# Changes to a nanobody directed at an Alteromonas DNA-binding domain

The target is the methylated-DNA-[protein]-cysteine S-methyltransferase DNA binding domain-containing protein from Alteromonas, possibly one domain of it: MNWEDTLIKIQNDVPPGKVTTYKEIALWAFGNPMGTQAVTAMLKAAVSAEPTNALLTNRVIPESGKLADPNGQVSQLLDEGVPMHNGVVDMKRASIVRF

The starting binder is a nanobody (VHH): DVQLQESGGGSVQAGGSLTLSCTASGLVSGVGPMGWYRQAPGKERELIATIFSGGITLYKDSVQGRFIITRDNTGDNTKSTVTLQMNRLKPEDTAVYYCNTNARGSPRPTWGQGTRVTVSS

Modelled complex:
């Protein structure tokens, strides 16, 4: 599974206003929800190859909802209407896509 | 309903500059990300620049340093104007340029009709 396939999945299934998690991507891509480090590396490679890929990768968040992404992730998710409190996604109210 | 009006396209010699403008209106809940896409003949539409309401920008590598996206958020957030300053234009920049935005919380972006940019060598 490469990052191009993952970006296509996000584009198709995770529209503006929704999010998914590294765990869900790991489960979908590798069949193993514990592969989140591999997902992190894959998404970083995508943004390194083309910075506008961040528009898609910004919709992938940790299970905690805590965001530390320097690519404008907080601003993007706020603009898209993702429920947040003090820069942390409200995981109980957010629309979280599972594959 | 969100409405977009694009302007500023035209023909220019290589090395020249153009400024595109896009005004979004009808934004009841505020404006989401605004972006510029382009489509060259026979190619897929591609994102070239986006700006978030907080002013943070993303640029496609091929336009980084040549194009500048800016946003005017004066007023009540039901109307927003985004400008794309295009400098040091190349024939490869020839395309129809589209503005888009989402109403906040909408899963589908609104697209403008496009404005043609032709860069001749």
């Amino acid at each position: 599974m490469n990052w191009e396939d993952t970006l296509i999945k996000i584009q198709n299934d995770v529209p503006p206003g929704k999010v998914t998690t590294y765990k869900e991507i790991a489960l979908w891509a590798f069949g193993n929800p514990m592969g989140t480090q591999a997902v992190t590396a894959m998404l970083k490679a995508a943004v390194s190859a083309e910075p506008t890929n961040a528009l898609l990768t910004n919709r992938v968040i940790p299970e905690s909802g805590k965001l530390a992404d320097p690519n404008g992730q907080v601003s993007q998710l706020l603009d898209e209407g993702v429920p947040m409190h003090n820069g942390v996604v409200d995981m109980k109210r957010a629309s979280i896509v599972r594959f | 309903d969100v409405q977009l009006q694009e302007s500023g396209g035209g023909s220019v010699q290589a090395g020249g500059s153009l400024t595109l403008s896009c005004t979004a209106s009808g934004l009841v809940s505020g404006v989401g990300p605004m972006g510029w896409y382009r489509q060259a003949p026979g190619k897929e539409r591609e994102l070239i620049a986006t700006i978030f309401s907080g002013g943070i920008t993303l640029y496609k590598d091929s336009v980084q340093g040549r194009f500048i996206i800016t946003r005017d958020n004066t007023g009540d957030n039901t109307k927003s104007t985004v400008t794309l300053q295009m400098n040091r234009l190349k024939p490869e920049d020839t395309a129809v340029y589209y503005c888009n935005t989402n109403a906040r919380g909408s899963p589908r972006p609104t697209w403008g009709q496009g404005t043609r940019v032709t860069v001749s060598s």

The site spans the target's helical residues Pro51, Thr52, Ala54, Leu55, Ser75, Gln76, Leu78, Asp79 and Glu80, and its loop residues Pro15, Pro16, Glu50, Asn71, Gly72 and Gly81. Numbering runs sequentially along each chain, without an antibody scheme. Initially, the nanobody's CDR1 meets target Asp79, CDR2 covers the surface from Ala54 to Asp79, and CDR3 reaches Pro16 and Gly81. The framework contacts target Glu50, Thr52 and Leu55.

All structures and binding outcomes here are computational estimates, and none has been measured. Each mutant is compared with the template, the best design up to that point. Residues belong to the nanobody unless assigned to the target.

## 1. P33T

With P33T in CDR1, predicted affinity increases greatly. Pro33 only packs against target Asp79, whereas Thr33 also hydrogen-bonds to it through both backbone and side chain. Proline has neither a backbone NH nor a hydroxyl, so threonine probably gains by supplying donors to the carboxylate. Arg104 also forms a salt bridge with that aspartate. This mutant becomes the template.

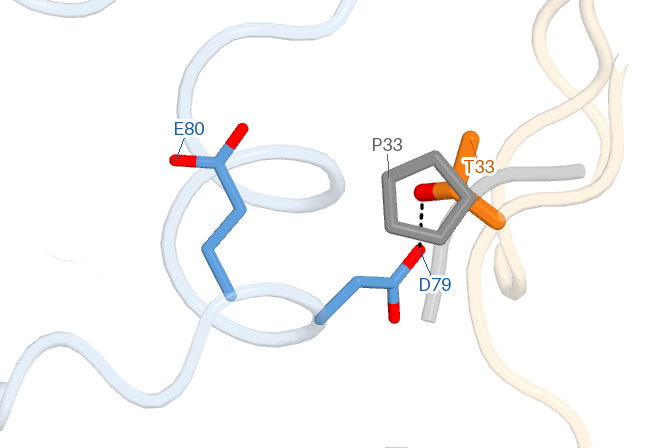
P33T beside target Asp79 and Glu80, with the old side chain gray, the new one orange and target residues blue. Throughout, dashed lines are the polar contacts of just the one model drawn; the description keeps to bonds found in a majority of the models.

## 2. F52L, S53N, I56V

The CDR2 combination F52L, S53N and I56V is predicted to be highly damaging, and no reliable complex emerges. In the template, Phe52 lies against target Leu55, Gly72, Ser75 and Gln76, Ser53 hydrogen-bonds to target Asp79, and Ile56 covers target Gly72. Smaller hydrophobic side chains and a longer polar one could each spoil the fit, but their effects cannot be separated.

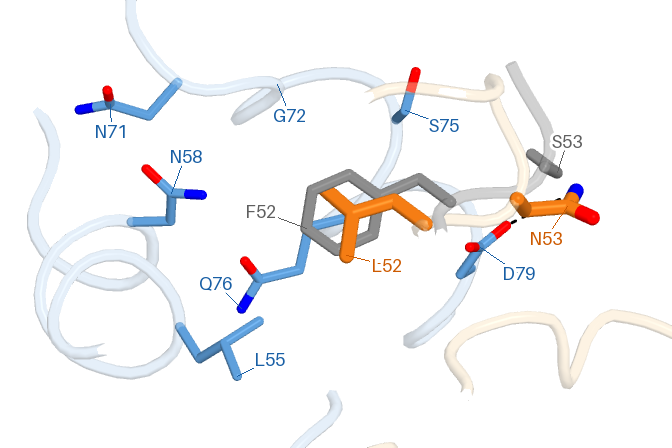
F52L and S53N near target Leu55, Gly72, Ser75, Gln76 and Asp79.

## 3. L58F, A103K, R104V

A mutant carrying L58F in CDR2 with A103K and R104V in CDR3 ranks far lower. Its placement on the target is uncertain. Valine cannot reproduce the salt bridge from Arg104 to target Asp79, which is one plausible cost. Leu58 and Ala103 make only glancing contacts, so their bulkier replacements may also lack room.

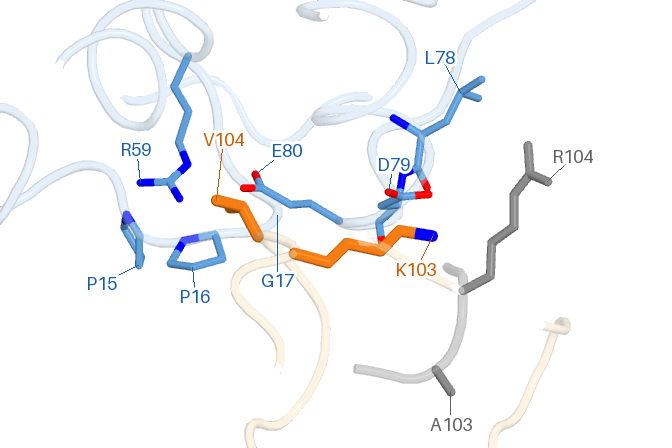
R104V and A103K laid onto the template's pose, near target Pro16, Asp79 and Glu80.

## 4. F52M, A103L, S106I

Predicted affinity decreases when F52M, A103L and S106I are combined. Met52 retains target Gly72, Ser75 and Gln76 but loses Leu55, against which the nanobody's Thr50 and Leu58 now pack. Neither Leu103 nor Ile106 keeps steady contact. The backbone hydrogen bond from position 106 to target Asp79 disappears, as does the Arg104 salt bridge, so the new packing seems insufficient compensation.

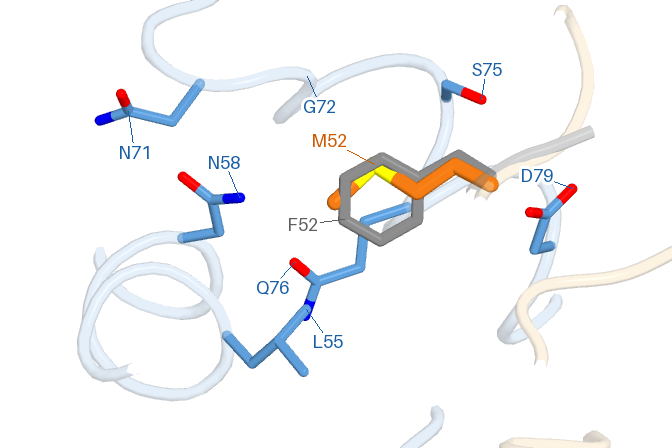
F52M among target Leu55, Gly72, Ser75 and Gln76.

## 5. T33S, F52H

Together, T33S and F52H underperform severely in silico, yielding no dependable pose. Serine preserves the hydroxyl that Thr33 offers target Asp79 but drops the methyl group. Histidine puts a smaller, more polar ring where Phe52 meets target Leu55 and Gly72. Either could weaken packing.

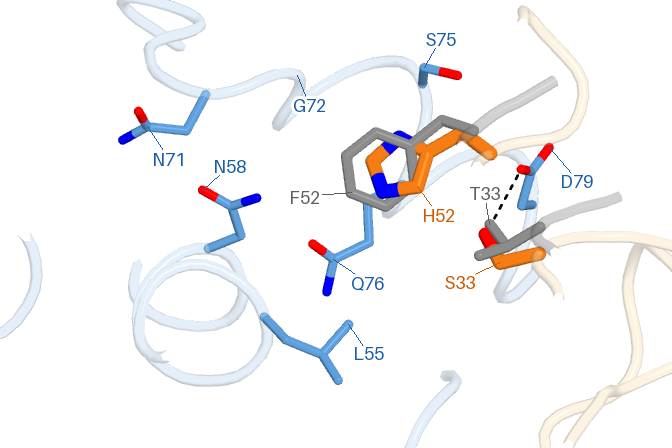
F52H and T33S near target Leu55, Gly72, Gln76 and Asp79.

## 6. V31I, G54S

The pairing of V31I in CDR1 and G54S in CDR2 is predicted to be helpful. Gly54 only brushes target Ser75, while Ser54 hydrogen-bonds to it. Position 31 has no stable target contact with either side chain. The new bond is the more visible explanation, although an indirect contribution from Ile31 remains possible. Both changes enter the template.

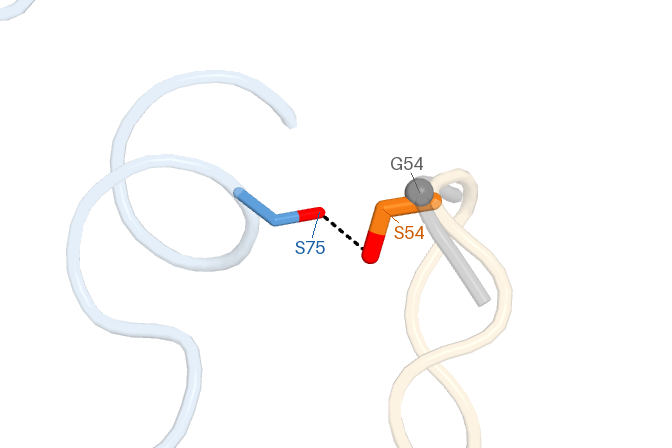
G54S beside target Ser75.

## 7. S54I, N102L, P107S

Combining S54I with the CDR3 changes N102L and P107S is predicted to be very harmful. Ile54 packs on target Ser75 in place of the hydrogen bond. Leu102 exchanges the bond from Asn102 to the target's Asp79 backbone for packing on Pro16 and Glu80. Ser107 only grazes target Pro16, where Pro107 rested firmly. Added packing of Arg104 on target Asp79 apparently cannot offset these losses.

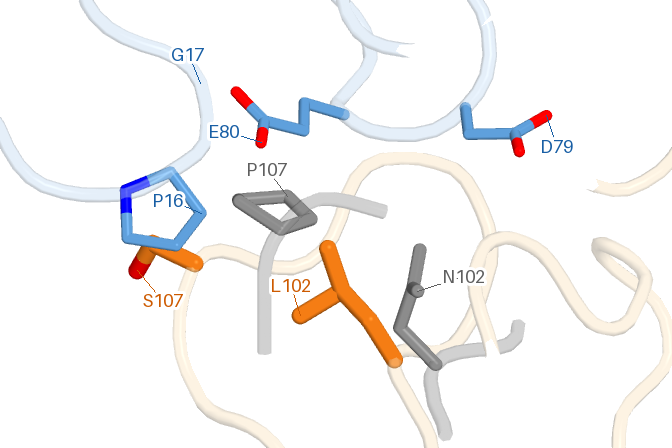
N102L and P107S near target Pro16, Asp79 and Glu80.

## 8. N102I, S106R

The CDR3 mutant with N102I and S106R ranks lower. Isoleucine cannot make the side-chain hydrogen bond from Asn102 to the target's Asp79 backbone, and it finds no lasting contact here. Arg106 loses the light contacts of Ser106 with target Asp79, Glu80 and Gly81, despite its complementary charge. The loop appears to give up interactions without replacing them.

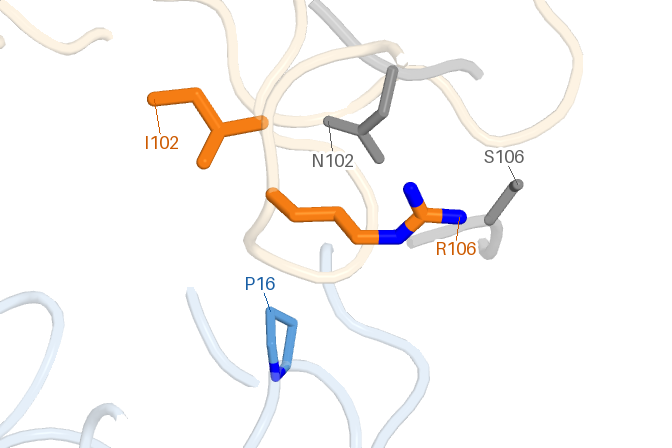
N102I and S106R with target Pro16, the old binder laid onto the new pose.

## 9. V28I

V28I in CDR1 is predicted to be harmless, with no clear gain. Neither valine nor isoleucine steadily touches the target, so the extra carbon presumably has nothing to engage. Val28 is retained.

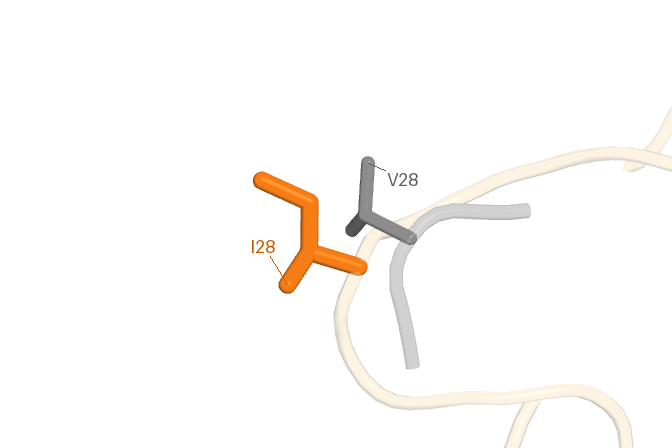
V28I, with no target residue close enough to be drawn.

## 10. S53D, S54K

Introducing S53D and S54K into CDR2 sharply decreases predicted affinity. No trustworthy pose is obtained. The template's serines hydrogen-bond to target Asp79 and Ser75, respectively. Asp53 would bring a negative charge up to a carboxylate, and Lys54 would substitute a long charged chain for a compact hydroxyl. Both are plausible liabilities.

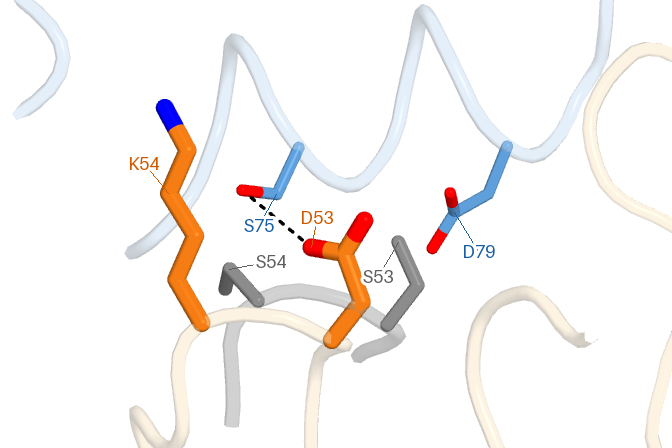
S53D and S54K beside target Ser75 and Asp79.

## 11. S54Y

S54Y alone ranks far below the template. Tyr54 packs against target Ser75 without keeping the hydrogen bond, and Thr33 loses its backbone bond to target Asp79. Tyrosine carries its hydroxyl much farther out than serine does, and its bulk may disturb the neighbouring CDR1 contact. This suggests that position 54 needs a small polar group.

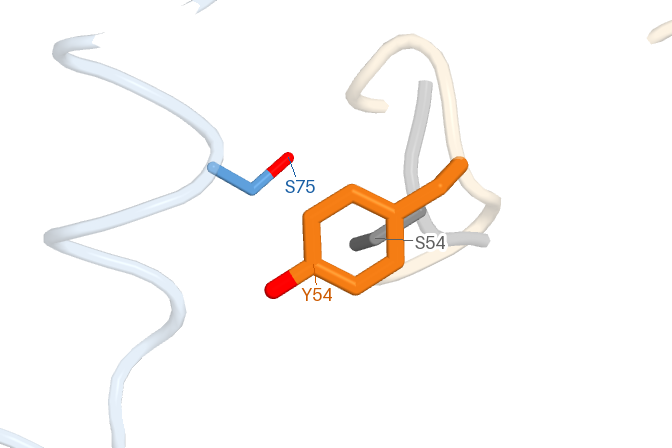
S54Y beside target Ser75.

## 12. S53T, L58F, G105A

The set S53T, L58F and G105A is predicted to be strongly damaging and gives no convincing complex. In the template, Ser53 bonds to target Asp79, Leu58 packs on target Leu55 and Asn71, and Gly105 bonds backbone to backbone with target Asp79. Every change adds volume at a contact, so crowding is a reasonable inference, though its source is unresolved.

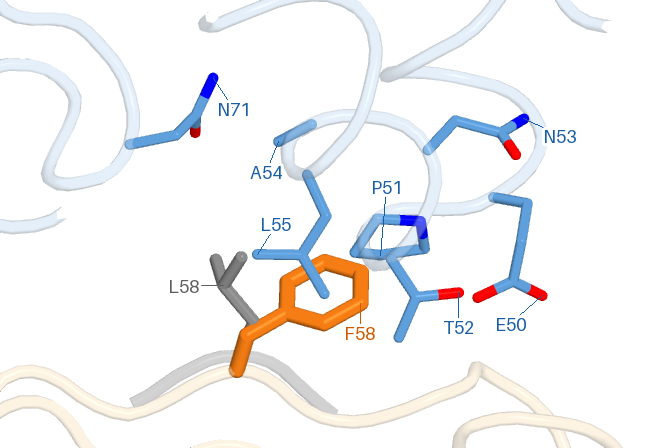
L58F laid onto the template's pose, near target Pro51, Ala54, Leu55 and Asn71.

## 13. N102F

N102F is predicted to be tolerated, ranking about level with the template. Phe102 gives up the hydrogen bond to the target's Asp79 backbone and packs on target Pro16 instead. Aromatic rings pair well with proline, and the exchange seems roughly even. The template keeps Asn102.

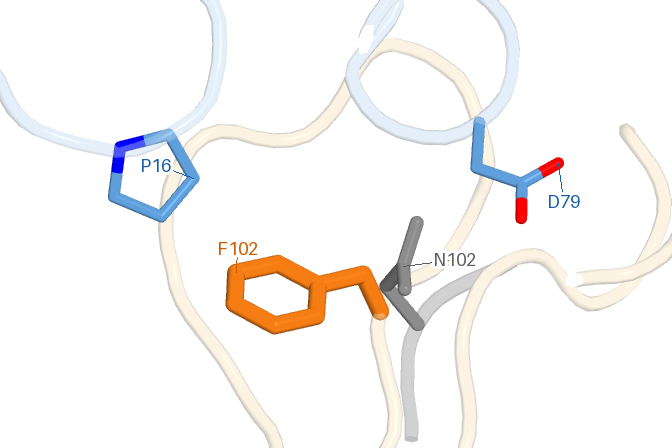
N102F near target Pro16 and Asp79.

## 14. F52R

With F52R, predicted affinity decreases steeply, and the nanobody cannot be placed with confidence. Phe52 covers the uncharged patch formed by target Leu55, Gly72, Ser75 and Gln76. A flexible, charged arginine probably cannot replace that flat nonpolar face, even with target Asp79 nearby. As a lone change, it directly implicates position 52.

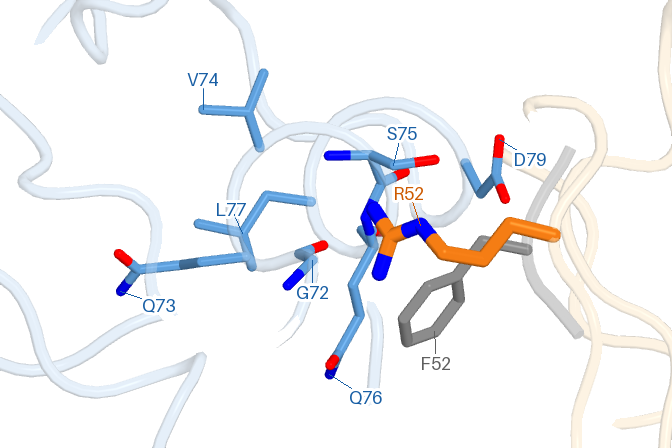
F52R laid onto the template's pose, near target Gly72, Ser75, Gln76 and Asp79.

## 15. N102I, S106R, P107G

The CDR3 combination N102I, S106R and P107G outperforms the template in silico. Ile102 trades the bond to the target's Asp79 backbone for packing on Pro16. Arg106 lightly touches target Pro16, away from the acidic residues that Ser106 brushed. Gly107 merely skims target Pro15 and Pro16, where Pro107 packed on the latter.

This mutant differs from mutant 8 only by P107G, so glycine accounts for the reversal in this background. Its flexibility may let Ile102 settle against the target, but P107G is untested alone. All three changes are carried forward.

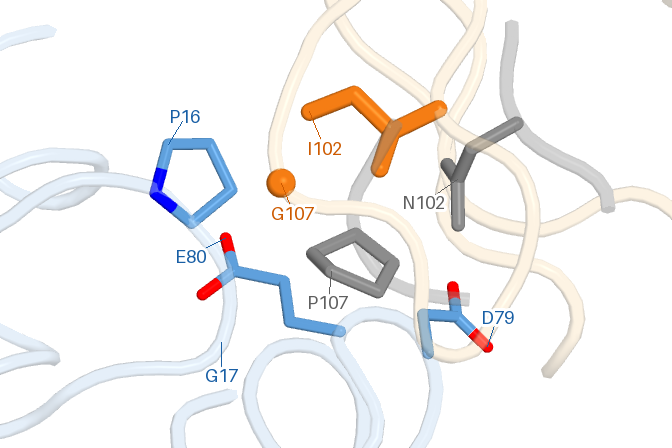
N102I and P107G near target Pro16, Asp79 and Glu80.

## 16. L58F, G105R, G107D

Adding L58F, G105R and G107D makes the mutant underperform by a wide margin in silico, with no credible pose. In this template, Leu58 lightly contacts target Pro51, Ala54, Leu55 and Asn71. Gly105 lies by target Glu80 and Gly81, and Gly107 by target Pro15 and Pro16. Larger residues may crowd these margins, and losing the glycines could restrict CDR3.

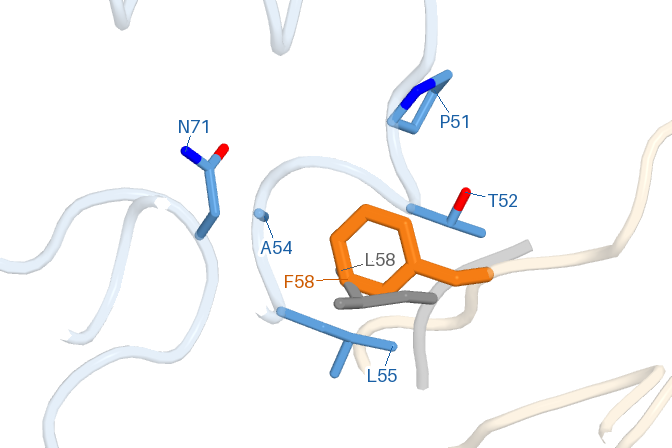
L58F near target Pro51, Ala54, Leu55 and Asn71.

## 17. G32A, T33R, Y59A

G32A and T33R in CDR1, with Y59A in CDR2, rank much lower. The pose shifts, and none of the new residues holds a steady contact. Arg33 fails to replace the hydrogen bonds from Thr33 to target Asp79, suggesting that opposite charge is no substitute for fit. The faint contacts of Gly32 with target Asp79, and of Tyr59 with target Glu50, Pro51 and Thr52, also vanish.

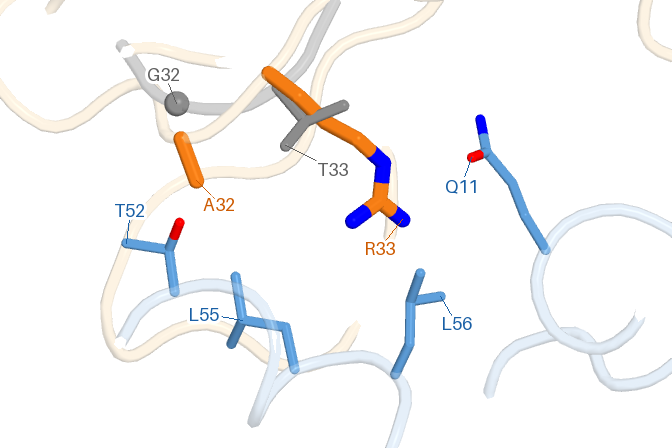
T33R and G32A with target Gln11, Thr52, Leu55 and Leu56, the old binder laid onto the new pose.

## 18. G32L, T33S, F52Y

Predicted affinity decreases drastically with G32L, T33S and F52Y, and the binding mode is left undefined. Leu32 adds bulk beside target Asp79, Ser33 removes a methyl group there, and Tyr52 adds a hydroxyl to the ring covering target Leu55 and Gly72. Even the conservative changes may matter, but none is isolated.

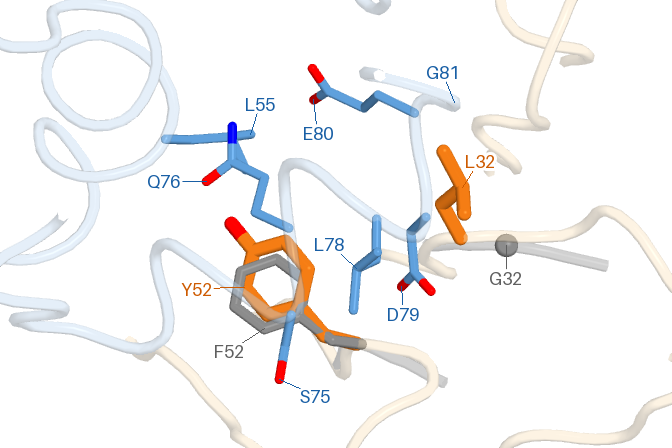
F52Y and G32L laid onto the template's pose, near target Leu55, Gln76 and Asp79.

## 19. L58T, G105R

The pair L58T and G105R is predicted to be severely harmful, again without a reliable pose. Threonine offers less nonpolar surface than Leu58 near target Ala54 and Leu55. Arg105 may not fit where glycine approaches target Glu80 and Gly81. Since the original contacts are slight, they do not readily explain so large a loss.

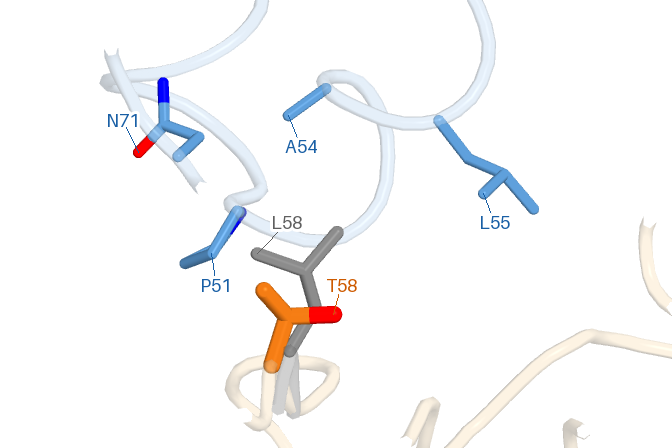
L58T laid onto the template's pose, near target Pro51, Ala54, Leu55 and Asn71.

## Final design and what the target favors

The best design is mutant 15, carrying V31I, P33T, G54S, N102I, S106R and P107G: DVQLQESGGGSVQAGGSLTLSCTASGLVSGIGTMGWYRQAPGKERELIATIFSSGITLYKDSVQGRFIITRDNTGDNTKSTVTLQMNRLKPEDTAVYYCNTIARGRGRPTWGQGTRVTVSS

It ranks far above the starting nanobody, and its interface is predicted with confidence.

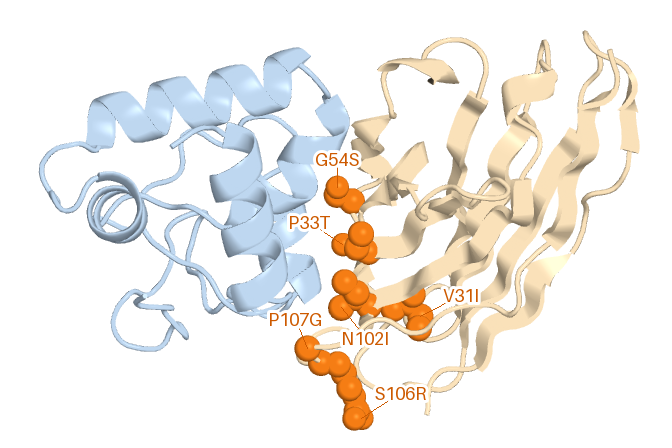
The final complex, with the target pale blue, the binder pale orange and side chains that differ from the start as orange spheres.

The predictions favor an interface centred on target Asp79, with the backbones and short hydroxyl side chains of Thr33 and Ser53 hydrogen-bonding to it and Arg104 supplying a salt bridge. Next to these, they favor the nonpolar ring of Phe52 over target Leu55, Gly72, Ser75 and Gln76, and a small serine at 54 bonding to target Ser75. Ile56 covers target Gly72, and Ile102 packs on target Pro16 when accompanied by Arg106 and Gly107. The framework contacts are never varied: Leu47 packs on target Thr52 and Leu55, while Lys60 and the Asp61 backbone engage target Glu50.

The clearest changes to avoid are arginine at 52 and tyrosine at 54, each predicted to be very damaging alone. Every other replacement of Phe52 or Ser54, and every replacement of Gly32, Thr33, Ser53, Leu58, Arg104 or Gly105, also ranks lower, though only in combinations. Overall, the predictions favor compact, well-placed hydrogen-bond donors beside close nonpolar packing, and give little support to adding bulk or charge around target Asp79.